The target is the bacterial large ribosomal subunit protein uL22.

Target sequence: MEAKAKFTYIRQSPRKLRLVVDLVRGKGVQEALDCLKFQRKVGAVDVSKLIRSAVANALQKGGARADRLFVKTIMVDQAAIMKRFMPRAKGSASSIQKKLSHMTVVLDERI

Starting nanobody, numbered sequentially along the chain: QVQLQESGGGLVQPGGSLRLSCAASGTILNFIFMGWYRQAPGKERELVASILFGEDIKYAESVEGRFTISRDNVKNTLYLQMNSLKPEDTAMYYCRDGDTNSWGQGTQVTVSS

Predicted structure:
Amino acid sequence: MEAKAKFTYIRQSPRKLRLVVDLVRGKGVQEALDCLKFQRKVGAVDVSKLIRSAVANALQKGGARADRLFVKTIMVDQAAIMKRFMPRAKGSASSIQKKLSHMTVVLDERI
Amino acid sequence: QVQLQESGGGLVQPGGSLRLSCAASGTILNFIFMGWYRQAPGKERELVASILFGEDIKYAESVEGRFTISRDNVKNTLYLQMNSLKPEDTAMYYCRDGDTNSWGQGTQVTVSS
């Protein structure tokens, strides 16, 4: 039984988030969340929330066991680039770009 | 095995209150997910309220603002405080431990004038 969650337009770059998701891929959900609790990276909060959302999805319908859930797949995709306006001297303006991310997690049950 | 025992159901008038209790016993009690479900006659069992990892609380839209879920970790007991009860809340209420997918026997709640 698979359960999924996806967060979109996260204000963290894909590169930074990938470092965090690599720490939890393949781990049981409790182990993964414990690991993320001790991380000092800001992306760890987003990954933790994503996993918790997927666990809730898995358990709401009944029939699943939380002690058997693990992170089967977790991936980070680049979302649309957010452009920001920056005022400059003499009335000119420039834009800056910040990469946003989408994250997807798939949980499954170990047998 | 985890065993769950619900109590606190009964007959109540509309607008009244009840507090359901679910006592958990057994040797494996991590309580990653616990929830209250209900089943009215002729309907499917539905989630009413849940606690995930002791922190993340969710309510069904139909009961939000009226019902409160809580847990006493010392007594291993899950509670559902039900206020402002409506006839639509009439159902058999079940406690579930999602860690092992254990269910209680249920407690009847009936709301009628």

Every structure and effect described here is a prediction, and none rests on a binding measurement.

The first step is G98→N in the binder's CDR3, which puts a small amide where there was no side chain. The starting design, our baseline, has no reliable placement on the target, so we cannot say what G98 touches. The mutation is expected to reduce affinity, and it is set aside. The variant is not reliably placed either. Glycine allows backbone angles that other residues find costly, so the loop may need that freedom, but there are no contacts to test the idea against.

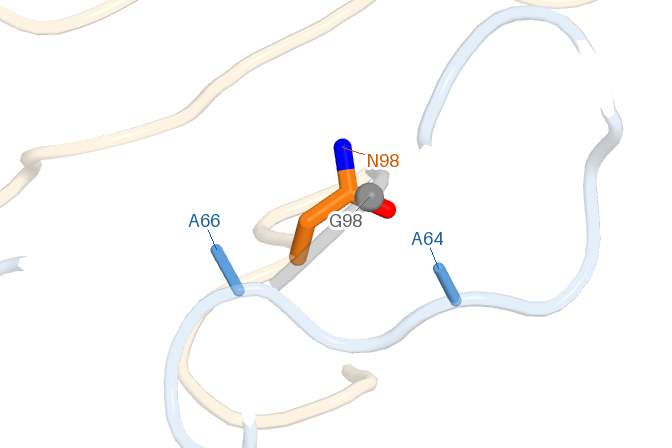
G98→N near target A64 and A66, with the old side chain in gray, the new one in orange and the target's residues in blue. Here and below, any dashes link polar atoms that lie close in one sampled model; the text counts only contacts that most of the models share.

Next comes F53→Y in CDR2, which adds a hydroxyl to an aromatic ring whose partners on the target are undefined. The predicted affinity is essentially unchanged, and the baseline keeps its phenylalanine. The tyrosine version remains uncertainly docked. The two rings are close in size and shape, which may be why the swap makes so little difference.

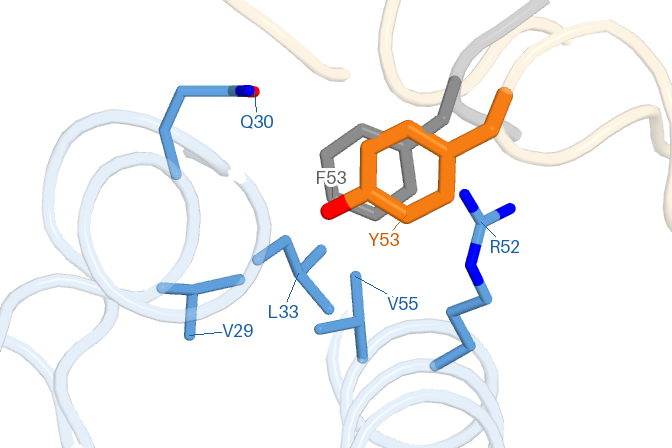
F53→Y, shown with target V29, Q30, L33, R52 and V55.

D99→N takes a negative charge out of the binder's CDR3 while keeping the shape of the side chain. D99 has no contacts we can trust in this baseline. The variant comes out about level in the prediction and is not adopted. With its position on the target still unsettled, we learn only that removing this charge makes no evident difference in this background.

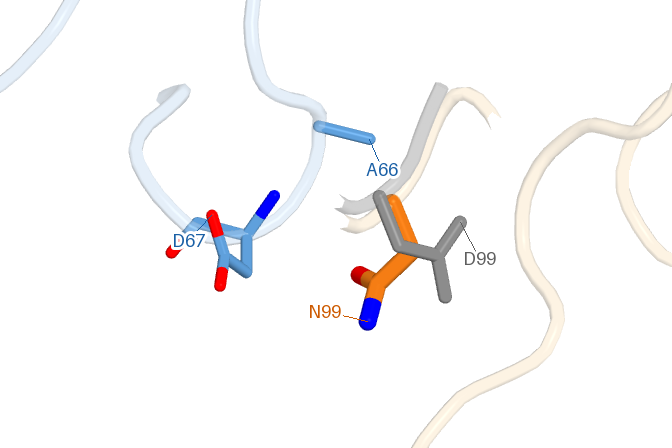
D99→N beside target A66 and D67.

At the base of CDR3, R96→K exchanges a guanidinium group for an amine, again at a residue with no assignable partners. This one comes out behind in the prediction, so the arginine stays. No dependable pose emerges for the lysine variant. Since both residues are positive, the difference probably lies in arginine's longer reach or its greater capacity to donate hydrogen bonds.

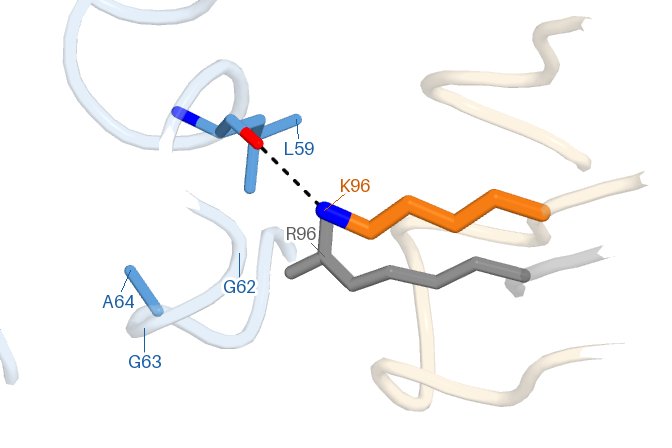
R96→K with target L59, G62, G63 and A64.

The following step, G98→L, tries a branched hydrocarbon in place of the CDR3 glycine, whose contacts are still unknown. Leucine is expected to reduce affinity and is not kept. The model cannot place this variant with any certainty. A polar and a nonpolar replacement have now fared alike, which suggests that the difficulty is having a side chain here at all.

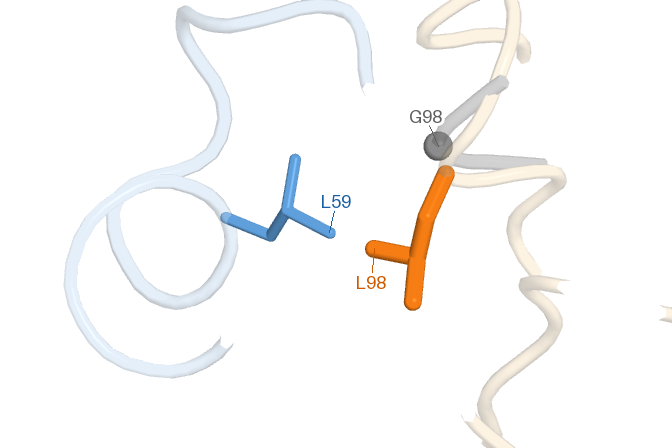
G98→L and target L59.

G98→D puts a short, negatively charged side chain on the same glycine, which still has no defined partner. The prediction puts it behind the baseline, and G98 remains. There is no trustworthy interface to inspect afterward. The result is consistent with a position that needs glycine's small size or flexibility, though it cannot tell us which.

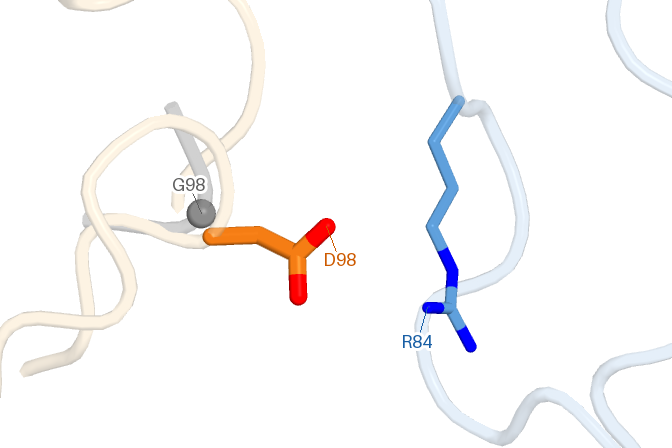
G98→D with target R84, the old binder laid onto the new pose.

With R96→M, the binder keeps a long, flexible side chain at the base of CDR3 but gives up the charge. As before, the baseline offers no contacts to assign to R96. We expect reduced affinity from this mutation, and it is dropped. The methionine variant also lacks a settled pose. Neither charge alone, as in lysine, nor a long chain alone seems able to stand in for the guanidinium group.

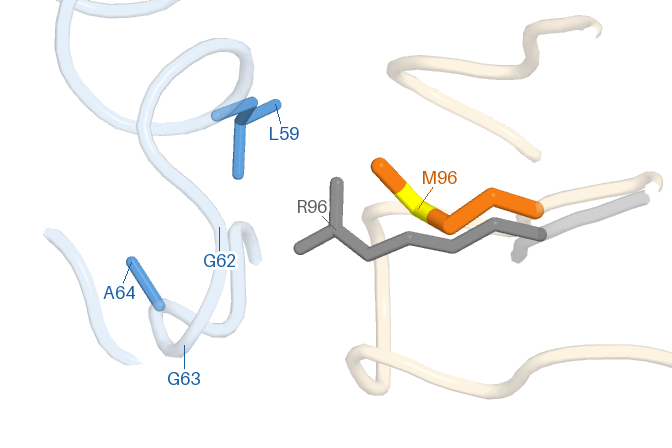
R96→M among target L59, G62, G63 and A64.

Toward the other end of CDR3, N101→D turns an amide into a carboxylate of nearly the same shape. What N101 touches is unknown. The mutation is expected to enhance affinity, and the variant becomes the baseline. The nanobody now has a well-defined position on the target, with D101 lying against target G63 and hydrogen bonding to its backbone.

G63 belongs to a target loop running from K61 to R65, between helical segments. Its glycines have no side chains to shield the main chain, and an exposed backbone NH is a good partner for a carboxylate. The positive charges in that loop may also favor an acid. Either effect could explain why aspartate settles the complex where asparagine does not.

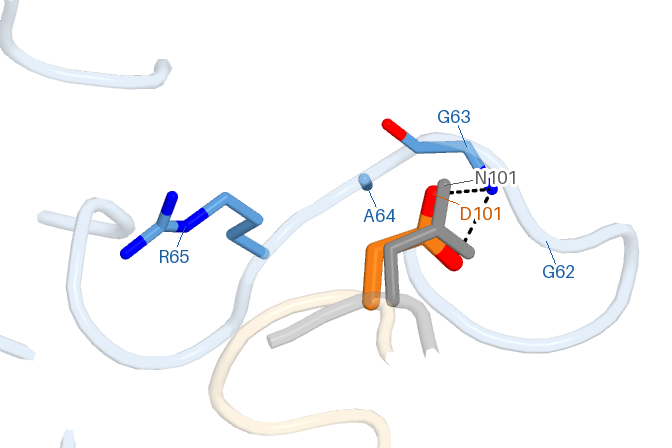
N101→D alongside target G62, G63, A64 and R65.

D101→V then replaces the aspartate, which rests on target G63 and bonds to its backbone, with a branched nonpolar residue. The variant falls far behind in the prediction, and the baseline keeps D101. The model no longer finds a reliable binding position. Valine's side chain cannot make a hydrogen bond, and its branching may sit poorly against the exposed main chain of the loop.

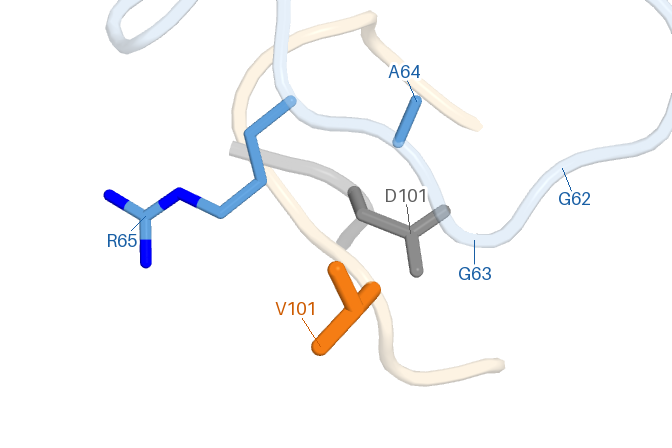
D101→V with target G62, G63, A64 and R65, the variant laid onto the earlier design's pose.

Over in CDR1, F31→P substitutes proline for a phenylalanine that makes no consistent contact with the target. Proline comes out ahead in the prediction and joins D101 in the baseline. P31 makes no consistent contact either, so the contacts do not explain the gain. Proline restricts the backbone and might hold CDR1 in a useful shape, or the binder may simply do better without a large ring that has no partner on the target.

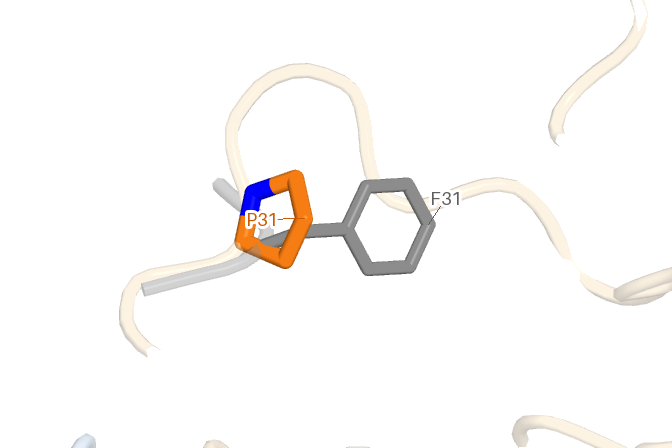
F31→P, with no target residue close enough to be drawn.

Back in CDR3, D101→S offers a small neutral hydroxyl in place of the carboxylate that contacts target G63 and bonds to its backbone. This is expected to reduce affinity sharply, and it is not carried forward. S101 does form a hydrogen bond, but to the backbone of target G62. Elsewhere, binder D99 loses its main-chain hydrogen bond with target A66, and binder T100 no longer lies against target R65. It looks as though the aspartate holds this stretch of CDR3 in register with the target loop, and a bond to the neighboring glycine is no substitute.

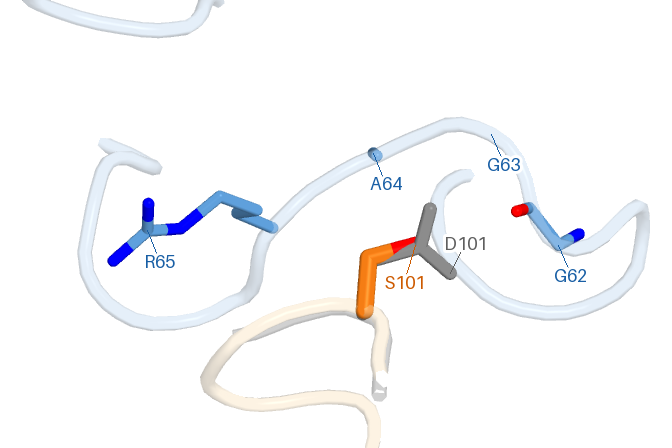
D101→S next to target G62, G63, A64 and R65.

D101→G removes the side chain altogether, and with it the group that meets target G63. The prediction leaves this variant well behind the baseline, so aspartate stays. The docking becomes uncertain. Glycine has no bulk to clash with anything, so crowding cannot be the whole story at this position. Taking asparagine, valine, serine and glycine together, the simplest reading is that the carboxylate itself matters.

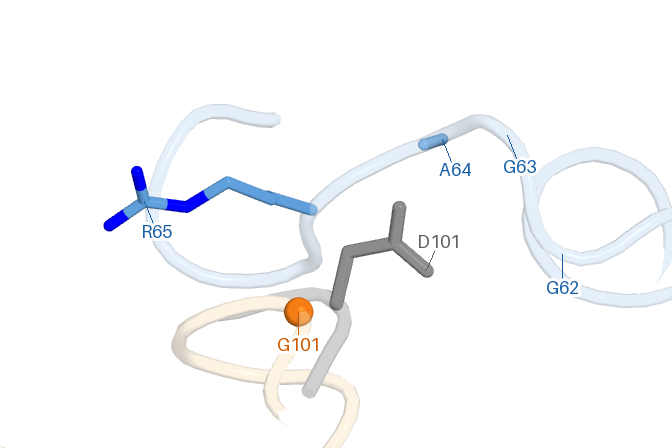
D101→G, viewed with target G62, G63, A64 and R65.

The next mutation, F33→W, enlarges a CDR1 ring that sits against L59 on the target's helix. A large reduction in affinity is expected, and the baseline retains F33. The tryptophan variant has no convincing pose. Phenylalanine against leucine is a good hydrophobic match, and the wider indole probably does not fit the same space, although we cannot see a clash directly without a reliable structure.

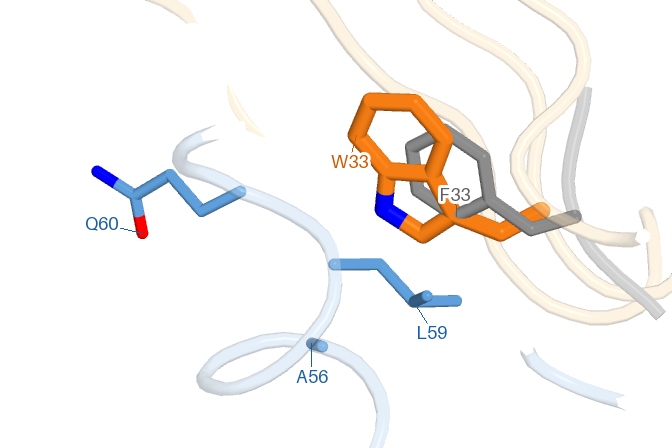
F33→W with target A56, L59 and Q60.

G98→E introduces a long acidic side chain into CDR3. In the present baseline we can see what the glycine does: its main chain hydrogen bonds to the main chain of target A66. Glutamate comes out far behind in the prediction and is discarded. With it the complex loses its defined arrangement. A bond between backbones requires the chains to approach closely in the right conformation, and a side chain here probably interferes with that. The same explanation would cover asparagine, leucine and aspartate.

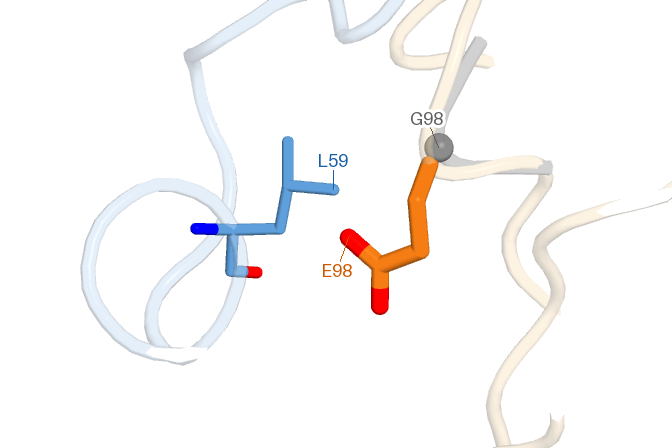
G98→E and target L59, with the variant laid onto the earlier design's pose.

R96→K is now tried in the background of P31 and D101. Here the binder's arginine hydrogen bonds to the backbones of target L59 and A64 and lies against target G62. Lysine is expected to reduce affinity greatly, so R96 is kept. The variant cannot be docked with confidence. The arginine sits where the target's helix ends and turns into the loop, a place where backbone carbonyls are typically left exposed. A flat guanidinium group can bridge separate carbonyls, which lysine's amine would do less well and methionine could not do at all.

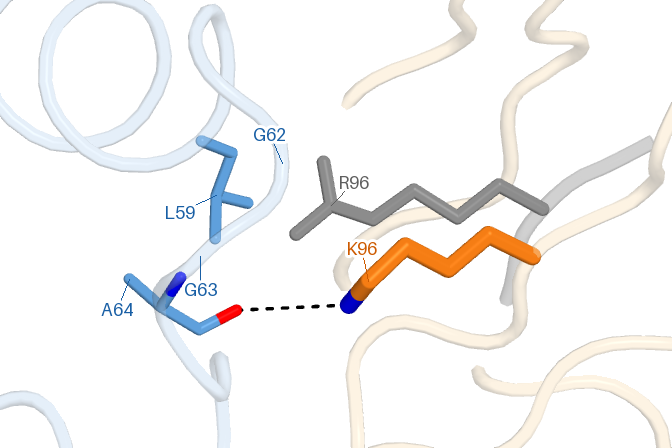
R96→K in the newer background, with target L59, G62, G63 and A64.

In CDR2, E55→G deletes a side chain that forms a salt bridge with R52 on the target's helix. The mutation comes out behind in the prediction, and the glutamate stays. G55 has no persistent contact with the target, and the effects spread to other residues. Binder L52 loses touch with target A56, and binder F53 with target Q30 and R52, while binder I32 picks up contacts with target V29 and Q30. The salt bridge probably helps hold CDR2 against the helices, and the new CDR1 contacts do not appear to make up for its loss.

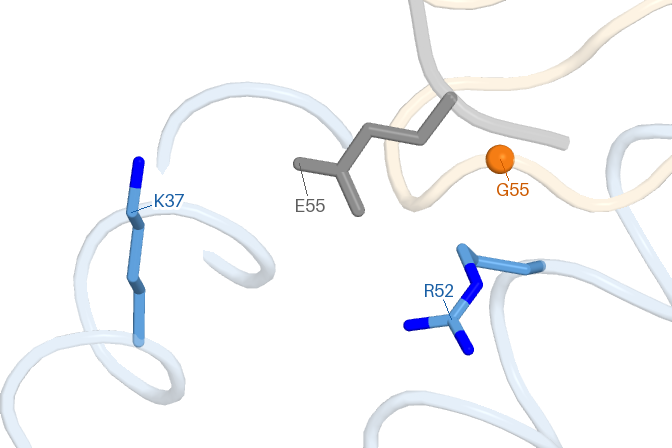
E55→G, shown with target K37 and R52.

G98→F places an aromatic ring on the CDR3 residue whose backbone bonds to that of target A66. Predicted affinity is reduced by a wide margin, and the baseline is unchanged. No reliable pose remains. Amide, aliphatic, acidic and aromatic replacements have all done worse than glycine, which points to a constraint of space or backbone geometry more than to any preference in side-chain chemistry.

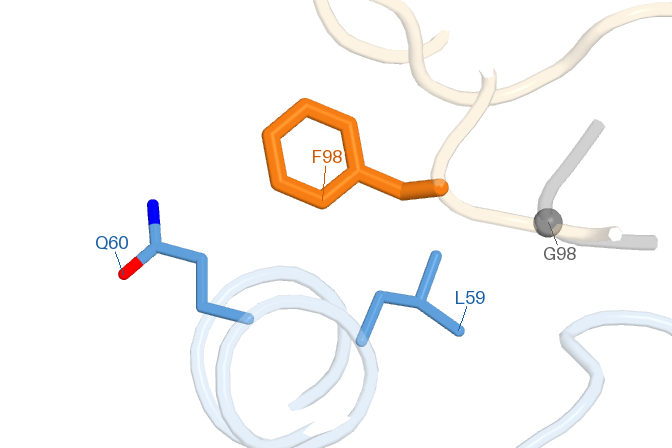
G98→F near target L59 and Q60.

Early in CDR1, I28→S swaps a branched hydrophobic residue for a small polar one. I28 has no lasting contact with the target. Serine is expected to enhance affinity, and it enters the baseline alongside P31 and D101. S28 has no lasting contact either, so the interface offers no direct explanation. Serine may suit a solvent-facing position better, or let the loop settle differently, but both are conjecture.

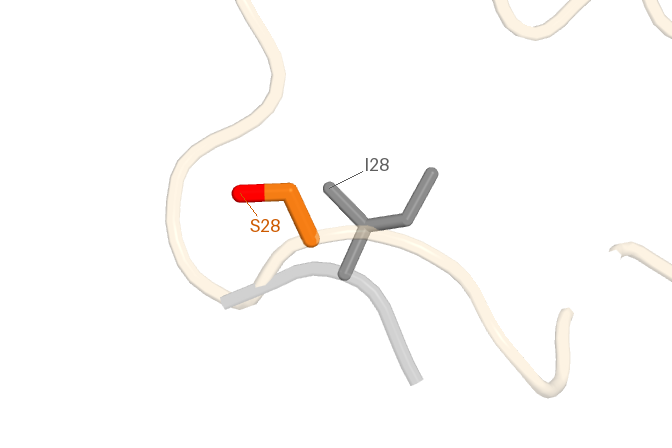
I28→S, with no target residue near enough to appear.

I32→V trims a single carbon from a CDR1 side chain that rests against target A66. The valine variant comes out behind in the prediction, and I32 is retained. V32 still touches A66, so no lost contact accounts for the result. Plausibly the shorter side chain fills the space beside that small alanine less completely.

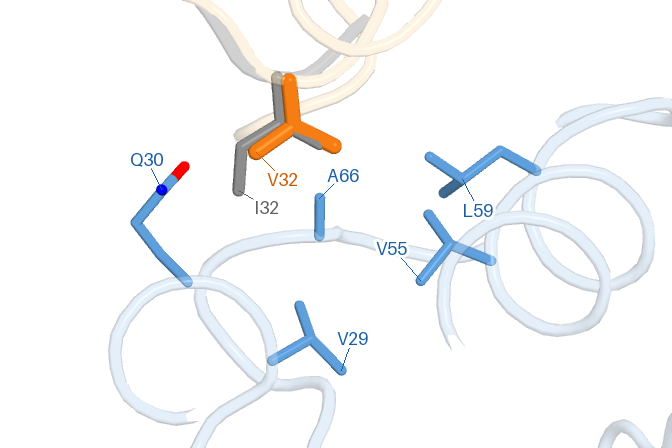
I32→V with target V29, Q30, V55, L59 and A66.

The best design of the run carries I28→S/F31→P/N101→D. It comes out far ahead of the starting nanobody in the prediction, and its interface is modelled with confidence.

Final sequence: QVQLQESGGGLVQPGGSLRLSCAASGTSLNPIFMGWYRQAPGKERELVASILFGEDIKYAESVEGRFTISRDNVKNTLYLQMNSLKPEDTAMYYCRDGDTDSWGQGTQVTVSS

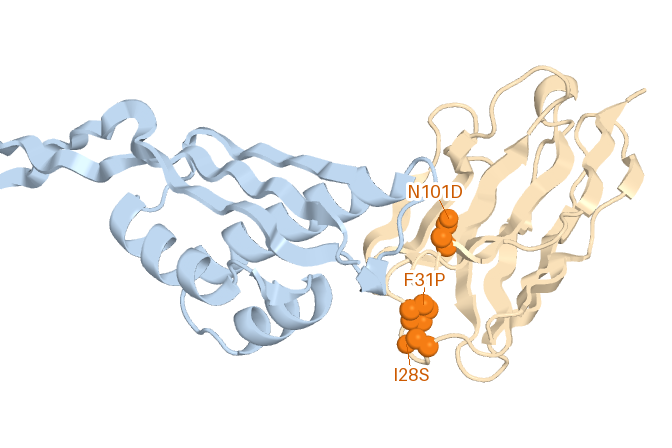
The whole final complex, with the target in pale blue, the binder in pale orange and the side chains that differ from the start as orange spheres.

Against this target, the predictions favor above all a CDR3 that engages exposed backbone from the end of the helix at target L59 through to D67. That calls for arginine at binder position 96 to bond to target L59 and A64, glycine at 98 to pair its main chain with target A66, and aspartate at 101 to meet target G63. Between them, binder D99 bonds through its backbone to target A66 and D67, and binder T100 lies against target R65. Asparagine at 99 makes no evident difference, though it is tested only before a pose is established.

On the target's helices, the predictions favor well-fitted hydrophobic residues with acids beside them. Binder F33 sits on target L59 and binder I32 on target A66. Binder F53 spans target Q30, L33, R52 and V55, and tyrosine does about as well there in the starting background. Binder E55 and D56 form salt bridges with target R52, and binder L52 contacts target R52 and A56. Target Q60 receives hydrogen bonds from binder K58 and framework Y37, and touches framework L47. Y37 also bonds to the backbone of target L59. Of these binder residues, Y37, L47, L52, D56 and K58 are never mutated, so their importance is inferred from the model alone, as is that of T100. Away from the contact surface, serine at binder position 28 and proline at 31 are favored for reasons the contacts do not reveal.

The predictions argue against adding a side chain at binder position 98, replacing R96 even with lysine, or giving up the carboxylate at 101. They also disfavor enlarging F33 to tryptophan, shortening I32 to valine and stripping the side chain from E55.